The target is homoserine dehydrogenase from Nocardiaceae.

Target sequence: MEQSFRSPSLHASRFVILVAQFVDRRISADHFSAQFRELERSDSGYLDREISGIVRKLSVDVGAYRGDVNLLGVDYIDAEQLWRASGEAFRDLLTLQSQLLGREAG

Starting antibody Fv, numbered sequentially along each chain (H: heavy, L: light; target residues have no prefix): VH: QITLKESGPTLVKPTQTLTLTCTFSGFSLDKSFVVDSWIRQPPGKALEWLASINKYDKKLYNPSLKSRLTVTKDTSKNQVVLTMTNMDPVDTATYYCARKVGFTFEYWGQGTLVTVSS VL: DIQMTQSPSSLSTSVGDRVTITCRASQDDDSRLAWYQQKPGKAPKLLIYDVSRLRSGVASRFSGSGSGTDFTFTISSLQPEDVATYFCQQKSPKHKTFGQGTKLEIK

Predicted structure:
């Protein structure tokens, strides 16, 4: 019986969904960055270690993002740069999530 | 895990131009947003930031040294290069390259001592 | 220019003692201050970021606090291996500014 395997993967799915919305251009960089920060704050720290690494890497780019292009400098990135970083993270998250689901199914 | 290594001359004569190279290994320079910097430390003295460059080729220089400094990067070689003109004995220092992740310098090279002397 | 003023400039105390080092910024109260440890002949090592967050692998006896322009670094119980120079660094969008350092020694 199944006492169930309760998911860190549920928290991972929320990140994957949010990143997918931004990569698909369904939400703005401002909206994405705000929601990403909120999801990080609500995370109790039980993401799978490999997923947590991808999220922390993307968190660096989210933290450097600024919507006001007049404030850009050596420490900041714009929306298109954030979008490209998010696309890379999205591919990594999907690959890792598929590997984790395969282990659980087997 | 990345490593940073400074290379270049350890002895330079006054008025010469110093060229230092920071080589990154273990990870590509373009993997996440980082800011790469040159920082020096004269013997027994405080750290002094010199220059920074990001992966989009945006640059920032220490204003008191700006006319003497050029920072460039070569992504194909995973290198960041500092050029400093008109060297003087007061420029004798250990020169570090460092990688800033977020707002802090998380990764540092070992440093290279450059002595400016006749 | 943003200036960082550390105090004290040097400190000599005993193993087991509590150590407190302060850093004051001349402006820019963005509270993204970091603390570094540097041993002689070595590169600096990041200990604390975002004012109070310990870097992974850093001993829990190290802590940071503060806000605005006033920040504090604490070693709760000094150990022999903590002999080093400690310095702060504040995020600056325009300048990269380090404190002048505090040399910590054991009596």
């Amino acid at each position: 019986m199944e006492q169930s395997f309760r998911s860190p993967s549920l928290h991972a799915s929320r990140f994957v969904i949010l990143v997918a919305q931004f990569v698909d251009r369904r939400i703005s960089a401002d909206h994405f960055s705000a929601q990403f920060r909120e999801l990080e704050r609500s995370d109790s720290g039980y993401l799978d270690r490999e997923i947590s690494g991808i999220v922390r890497k993307l968190s660096v780019d989210v933290g450097a993002y600024r919507g006001d292009v007049n404030l850009l400098g050596v420490d900041y990135i714009d929306a298109e740069q954030l979008w490209r970083a998010s696309g890379e993270a999205f591919r990594d998250l999907l690959t890792l999530q598929s590997q984790l689901l395969g282990r659980e199914a087997g | 895990q990345i490593t940073l290594k400074e290379s270049g001359p350890t002895l330079v004569k006054p008025t010469q131009t110093l060229t230092l190279t920071c080589t990154f290994s273990g990870f590509s320079l373009d993997k996440s947003f980082v800011v790469d910097s040159w920082i020096r430390q004269p013997p027994g003295k405080a750290l002094e930031w010199l220059a920074s460059i990001n992966k989009y080729d945006k640059k920032l220089y220490n204003p008191s040294l700006k006319s003497r400094l050029t920072v460039t990067k070569d992504t194909s070689k995973n290198q960041v290069v500092l050029t400093m003109t008109n060297m003087d004995p007061v420029d004798t220092a250990t020169y570090y390259c460092a990688r800033k992740v977020g707002f802090t310098f998380e990764y540092w090279g070992q440093g290279t001592l450059v002595t400016v002397s006749s | 220019d943003i200036q960082m003023t550390q105090s004290p400039s040097s400190l000599s105390t005993s193993v087991g003692d509590r150590v407190t080092i302060t850093c004051r910024a001349s402006q820019d109260d963005d509270s993204r201050l970091a603390w570094y440890q540097q041993k002689p002949g070595k590169a600096p090592k990041l200990l604390i970021y975002d004012v109070s967050r310990l870097r992974s692998g850093v001993a829990s006896r190290f802590s940071g606090s503060g806000s605005g322009t006033d920040f504090t670094f604490t070693i709760s119980s000094l150990q022999p291996e903590d002999v080093a120079t400690y310095f702060c660094q504040q995020k600056s969008p325009k300048h990269k500014t380090f404190g002048q350092g505090t040399k910590l020694e054991i009596k």

Every structure and outcome here is computed, and nothing comes from a binding measurement.

Trial 1. What does H:Ile53Leu + H:Asn54Phe do in CDR-H2, where H:Ile53 only grazes the target's Val74, while H:Asn54 rests against it and hydrogen-bonds to its backbone?

Prediction: Modelled affinity decreases sharply, and the starting design stays. No reliable binding pose emerges. Phenylalanine's side chain cannot make that hydrogen bond, a plausible cause, though the two substitutions are not separated.

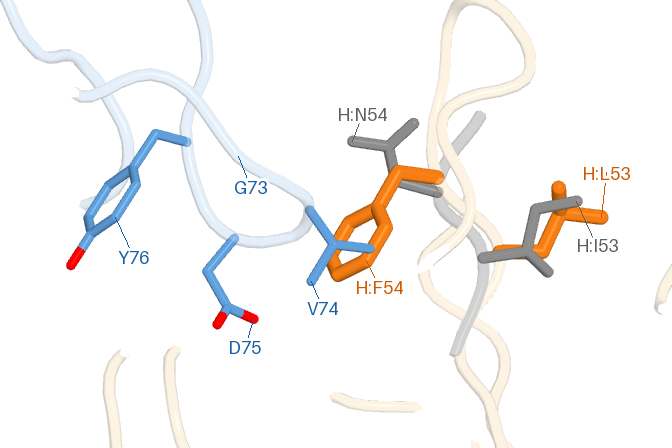
H:Ile53Leu + H:Asn54Phe overlaid on the earlier pose near Val74 and Asp75, with old side chains gray, new ones orange and target residues blue. The close-ups each come from a single predicted structure, whose polar contacts are dashed; a bond that most other predictions lack is treated as absent in the text.

Trial 2. How does H:Ile53Leu + H:Asn54His fare, with a polar ring replacing the asparagine that bonds to Val74?

Prediction: It underperforms the starting design badly in silico and is dropped, again without a dependable pose. Histidine can form hydrogen bonds, so asparagine's size and geometry may matter. Alternatively, the shared H:Ile53Leu could account for both results.

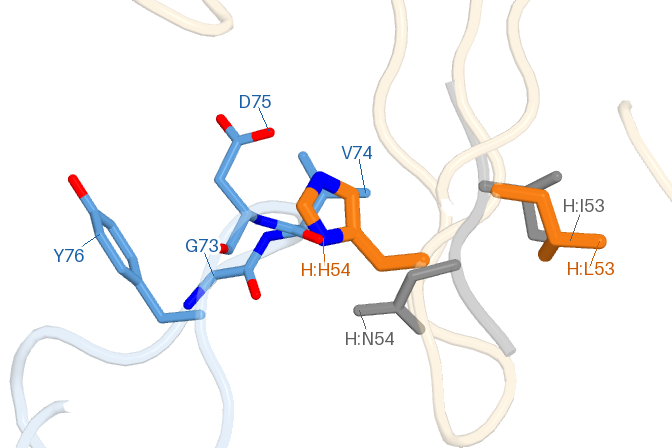
H:Ile53Leu + H:Asn54His overlaid on the earlier pose, beside target residues Gly73 to Tyr76.

Trial 3. What follows from H:Thr104Gly, which removes a CDR-H3 side chain that has no lasting contact with the target?

Prediction: Computed affinity increases, making this the best design so far. The glycine makes no stable contact either, and L:Lys91 loses its hydrogen bond to Tyr76, so the contacts do not explain the gain. Glycine may allow the loop a more suitable backbone shape.

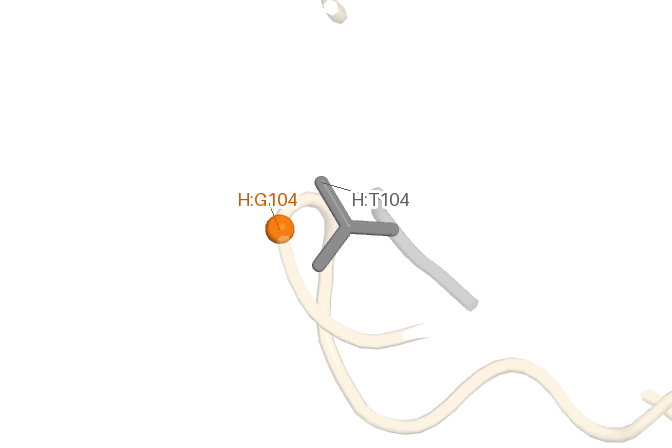
H:Thr104Gly, with no target residue near enough to draw.

Trial 4. H:Phe33 lies against Ala64, Asp75 and Ile77, and its backbone hydrogen-bonds to Asp61; H:Ser52 brushes Val74. What happens with H:Phe33Arg + H:Ser52Tyr?

Prediction: The pair is expected to be very harmful and is not kept. The complex is too uncertain to assign new contacts. Arginine may be poorly suited to a partly nonpolar patch, or tyrosine may crowd Val74.

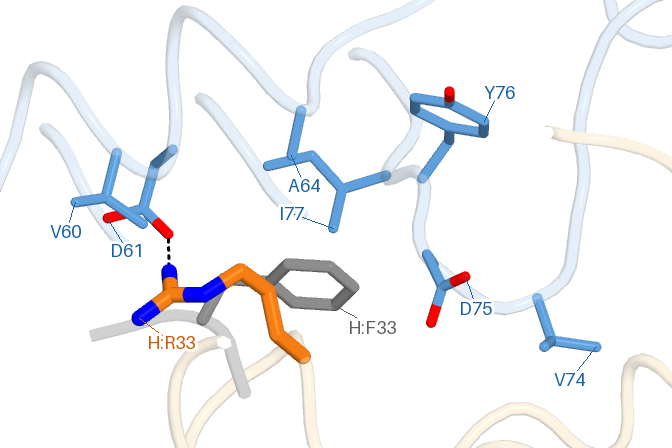
H:Phe33Arg among target residues including Asp61, Ala64, Asp75 and Ile77.

Trial 5. What is the effect of H:Tyr56Lys, given that this CDR-H2 tyrosine leans on Ile77 and Gln81?

Prediction: A large decrease in predicted affinity leaves the tyrosine in place. Lysine still reaches Gln81, but it loses Ile77 and sits near the target's Arg84. The likely cost is twofold: less nonpolar packing, and repulsion between positive charges.

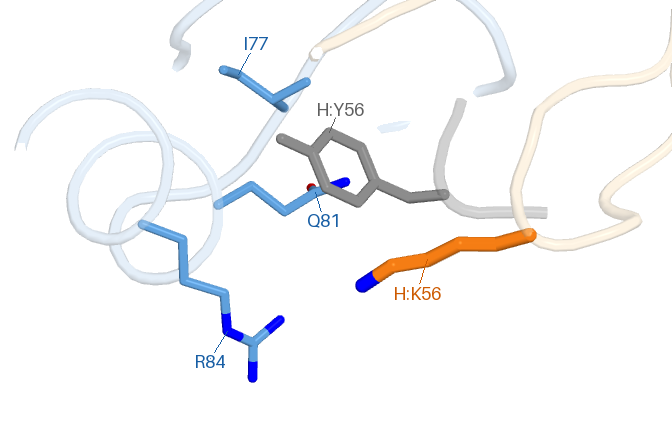
H:Tyr56Lys with the target's Ile77, Gln81 and Arg84.

Trial 6. In CDR-H1, H:Ser32 lightly touches Lys57 and Asp61, while H:Val34 has no consistent target partner. What does H:Ser32Gly + H:Val34Arg change?

Prediction: The pair is predicted to be harmless but no real help, and it is not carried forward. Glycine keeps the same faint contacts, and arginine finds no partner. Elsewhere H:Phe33 settles against Asp61, and L:Arg32 gains packing and a hydrogen bond with Tyr76. Extra contacts evidently need not add up to a better design.

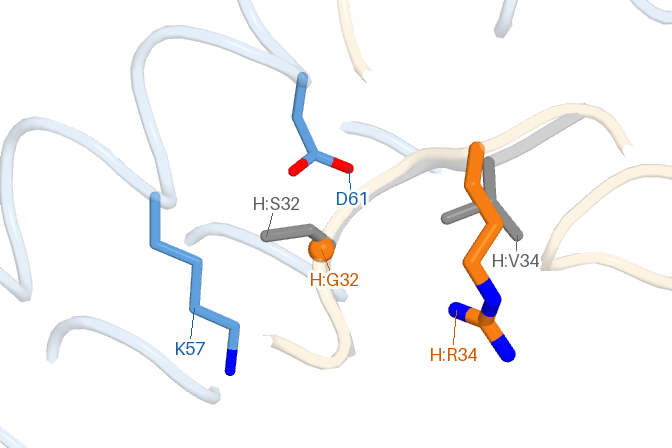
H:Ser32Gly + H:Val34Arg, shown with the target's Lys57 and Asp61.

Trial 7. What if H:Phe33Leu alone replaces the ring that meets Ala64, Asp75 and Ile77?

Prediction: Expected affinity decreases steeply, and phenylalanine stays. The variant has no trustworthy pose. Since leucine is also hydrophobic, this site seems to need the ring's size or flat shape as well as its nonpolar character.

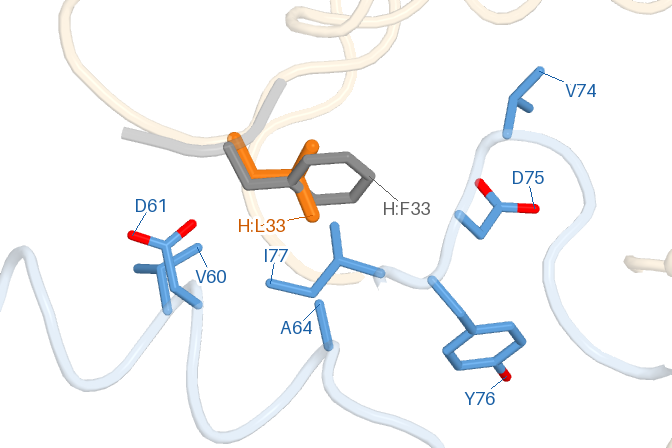
H:Phe33Leu beside the target's Asp61, Ala64, Asp75 and Ile77.

Trial 8. How does H:Phe33Val behave, with a short, branched side chain facing the same patch?

Prediction: In silico it underperforms the best design so far by a wide margin and is discarded. Valine only skims Asp61, Ala64, Asp75 and Ile77, and new packing of L:Lys91 against Asp75 does not compensate. Valine is probably too small to span the gap between the target's helix and loop.

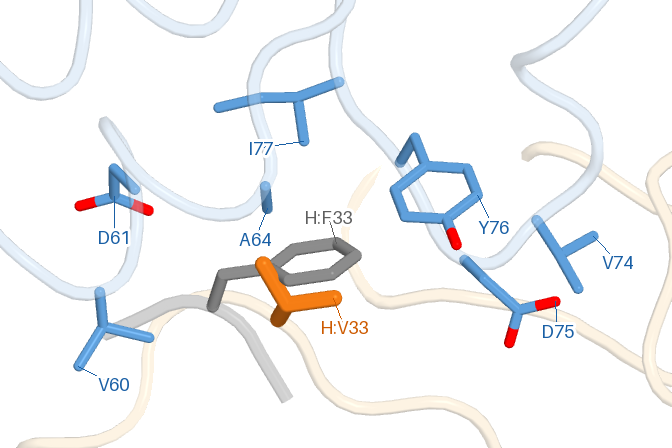
H:Phe33Val with Asp61, Ala64, Asp75 and Ile77 of the target.

Trial 9. H:Lys31 has glancing contacts with Lys57, Asp61 and Glu88, and H:Phe103 in CDR-H3 rests on Gly63. What comes of H:Lys31Arg + H:Phe103Pro?

Prediction: This variant outperforms the best design so far in silico, and both substitutions are kept. Arginine forms a salt bridge with Asp92 and lies against Lys57 despite their like charges. Proline has no persistent target contact, but nearby H:Val101 now presses on Val60. Arginine's longer reach, a reshaped CDR-H3, or both could be responsible.

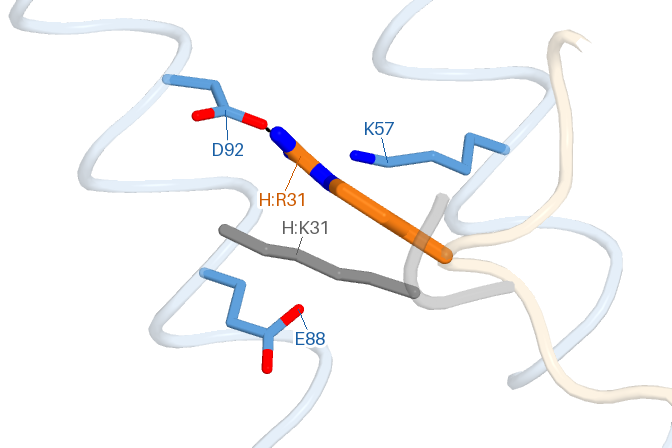
H:Lys31Arg near the target's Lys57, Glu88 and Asp92.

Trial 10. H:Ser32 now hydrogen-bonds to the backbone of Lys57 and contacts Val60, whereas L:Asp29 in CDR-L1 has no regular target contact. Where does H:Ser32Gly + L:Asp29Ile lead?

Prediction: The pair is predicted to be helpful and joins the best design so far. Glycine only brushes Lys57, Val60 and Asp61, and isoleucine makes no lasting contact. However, H:Asp30 gains a salt bridge with Lys57, and the charge of H:Arg31 no longer sits close to that lysine. A more flexible CDR-H1 may arrange its charges better. Still, glycine brought no gain in the different setting of trial 6, and it cannot take sole credit here.

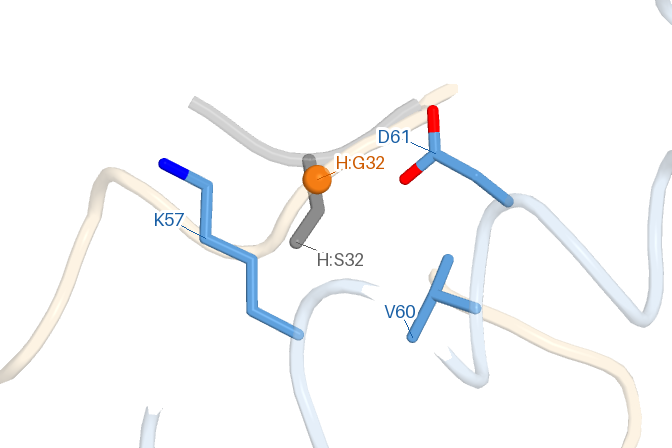
H:Ser32Gly alongside the target's Lys57, Val60 and Asp61.

Trial 11. What does H:Tyr56Arg + L:Arg32Lys do, when the tyrosine contacts Ile77 and Gln81 and the light-chain arginine lies against Leu71?

Prediction: Modelled affinity decreases greatly, so neither substitution is adopted. H:Arg56 keeps Gln81, loses Ile77 and approaches Arg84, while L:Lys32 leaves Leu71 and sits near Arg66. Repulsion may act at both sites, and the pattern at H:56 echoes that of lysine alone in trial 5.

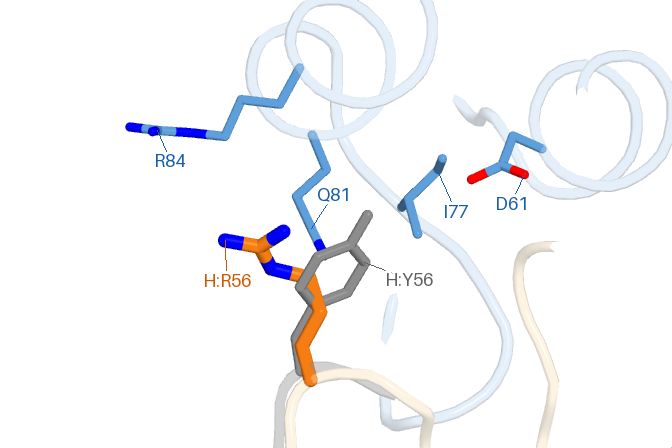
H:Tyr56Arg with target residues Asp61, Ile77, Gln81 and Arg84.

Trial 12. H:Asp30 nestles against Lys57 in a salt bridge, and L:Arg32 touches Leu71. How does H:Asp30Arg + L:Arg32Tyr compare?

Prediction: It underperforms in silico and is set aside. H:Arg30 forms a salt bridge with Asp92 instead, and its backbone hydrogen-bonds to Lys57. The tyrosine makes only marginal contact with Leu71 and Tyr76. The new charge pair may be worth less than the old one, or the looser contact with Leu71 may be the cost.

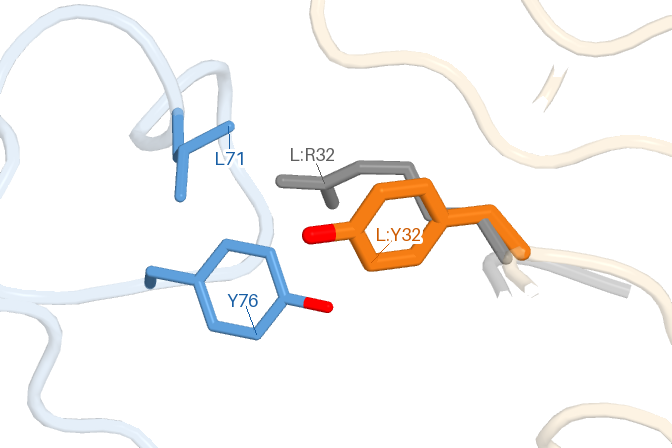
L:Arg32Tyr next to the target's Leu71 and Tyr76.

Trial 13. What results from H:Leu60Tyr, which enlarges a CDR-H2 side chain resting on Val74?

Prediction: Computed affinity decreases, and leucine is retained. Tyrosine covers both Gly73 and Val74, and L:Pro93 gains a backbone-to-backbone hydrogen bond with Val74. Yet H:Lys58 loses its packing and hydrogen bond with Gly73, and the backbone of H:Phe33 releases Asp61. The larger ring appears to shift the fit at its neighbors' expense.

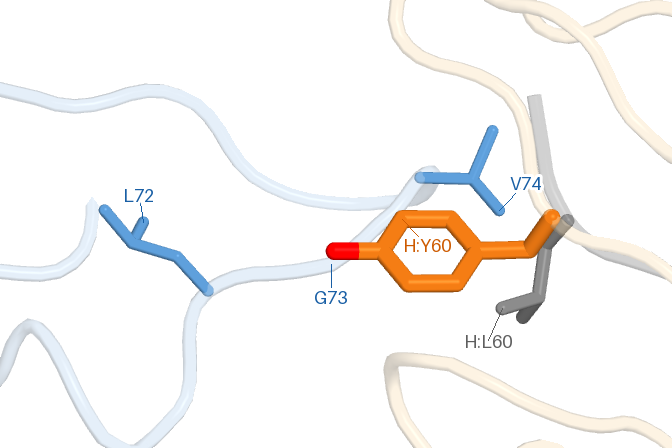
H:Leu60Tyr beside target residues Leu72, Gly73 and Val74.

Trial 14. H:Phe33 now contacts Asp61, Ala64, Asp75, Tyr76 and Ile77, while H:Lys58 touches Gly73 and hydrogen-bonds to its backbone. What about H:Phe33Trp + H:Lys58Asn?

Prediction: Together they are predicted to be strongly harmful and are left out. Tryptophan keeps much of the packing and hydrogen-bonds to the backbone of Asp75, but loses Asp61. Asparagine gives up Gly73 and merely grazes Val74 and Gln81. The H:Asp30 salt bridge to Lys57 and the H:Val101 contact with Val60 also vanish. The bulkier ring may push the binder off the helix, although losing the lysine could matter too.

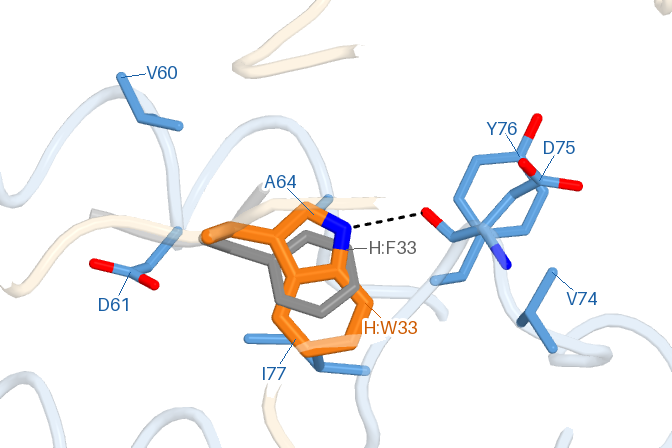
H:Phe33Trp amid the target's Asp61, Ala64, Asp75, Tyr76 and Ile77.

Trial 15. What happens when H:Phe33Leu + H:Lys100Asn replaces both that same ring and a CDR-H3 lysine salt-bridged to Asp75?

Prediction: There is a large decrease in expected affinity, and the best design so far stands. Leucine holds the loop residues Asp75, Tyr76 and Ile77 but loses Asp61 and Ala64 on the helix. Asparagine scarcely reaches Asp75, and H:Val101 comes away from Val60. Losing the salt bridge plausibly hurts, but H:Phe33Leu alone is already very damaging in trial 7, so the lysine's share is unknown.

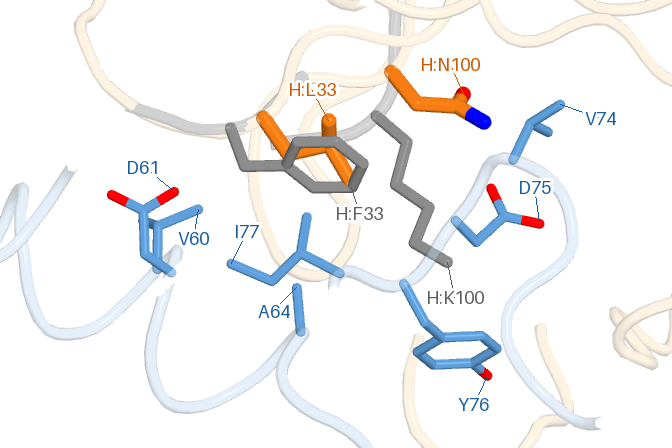
H:Phe33Leu + H:Lys100Asn with target residues including Val60, Ala64, Asp75 and Ile77.

The best design overall comes from trial 10 and carries H:Lys31Arg + H:Ser32Gly + H:Phe103Pro + H:Thr104Gly + L:Asp29Ile. It far outperforms the starting design in silico, and its interface is modelled with confidence.

Final sequence: VH: QITLKESGPTLVKPTQTLTLTCTFSGFSLDRGFVVDSWIRQPPGKALEWLASINKYDKKLYNPSLKSRLTVTKDTSKNQVVLTMTNMDPVDTATYYCARKVGPGFEYWGQGTLVTVSS VL: DIQMTQSPSSLSTSVGDRVTITCRASQDIDSRLAWYQQKPGKAPKLLIYDVSRLRSGVASRFSGSGSGTDFTFTISSLQPEDVATYFCQQKSPKHKTFGQGTKLEIK

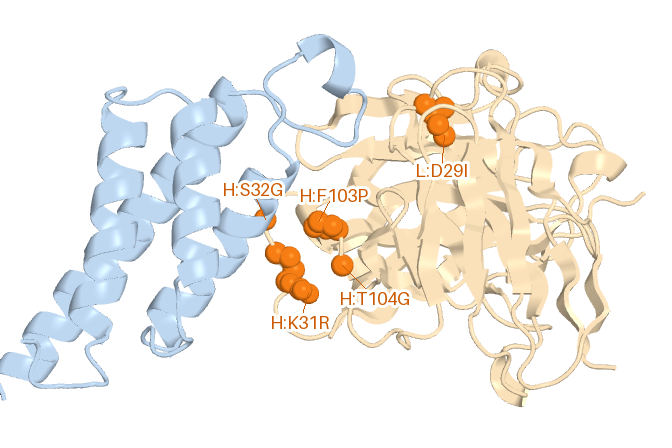
The whole final complex, with the target pale blue, the binder pale orange and side chains that differ from the start as orange spheres.

Against this target, the predictions favor a binder that grips the loop from Gly73 to Ile77 together with the neighboring helix. The clearest preferences are phenylalanine at H:33, bridging helix and loop, and tyrosine at H:56, against Ile77 and Gln81. Around Val74, the favored design keeps small or medium side chains: nonpolar H:Val35 and H:Leu60, compact H:Ser52, and H:Asn54 with its hydrogen bond to the target's backbone. H:Lys100 and L:Lys96 pair with Asp75, H:Asp30 pairs with Lys57, and H:Lys58 bonds to Gly73. H:Val101 covers Val60, while L:Arg32 and L:Pro93 meet Leu71. Several of these roles rest on modelled contacts alone.

The predictions argue against smaller aliphatic residues at H:33, positive charge at H:56 near Arg84, and tyrosine at H:60. Arginine or tryptophan at H:33 and rings at H:52 or H:54 also look unfavorable, though they appear only in paired substitutions. The predicted gains come from leaving the central contacts intact and adjusting loop residues around them, each time with a glycine or proline among the substitutions.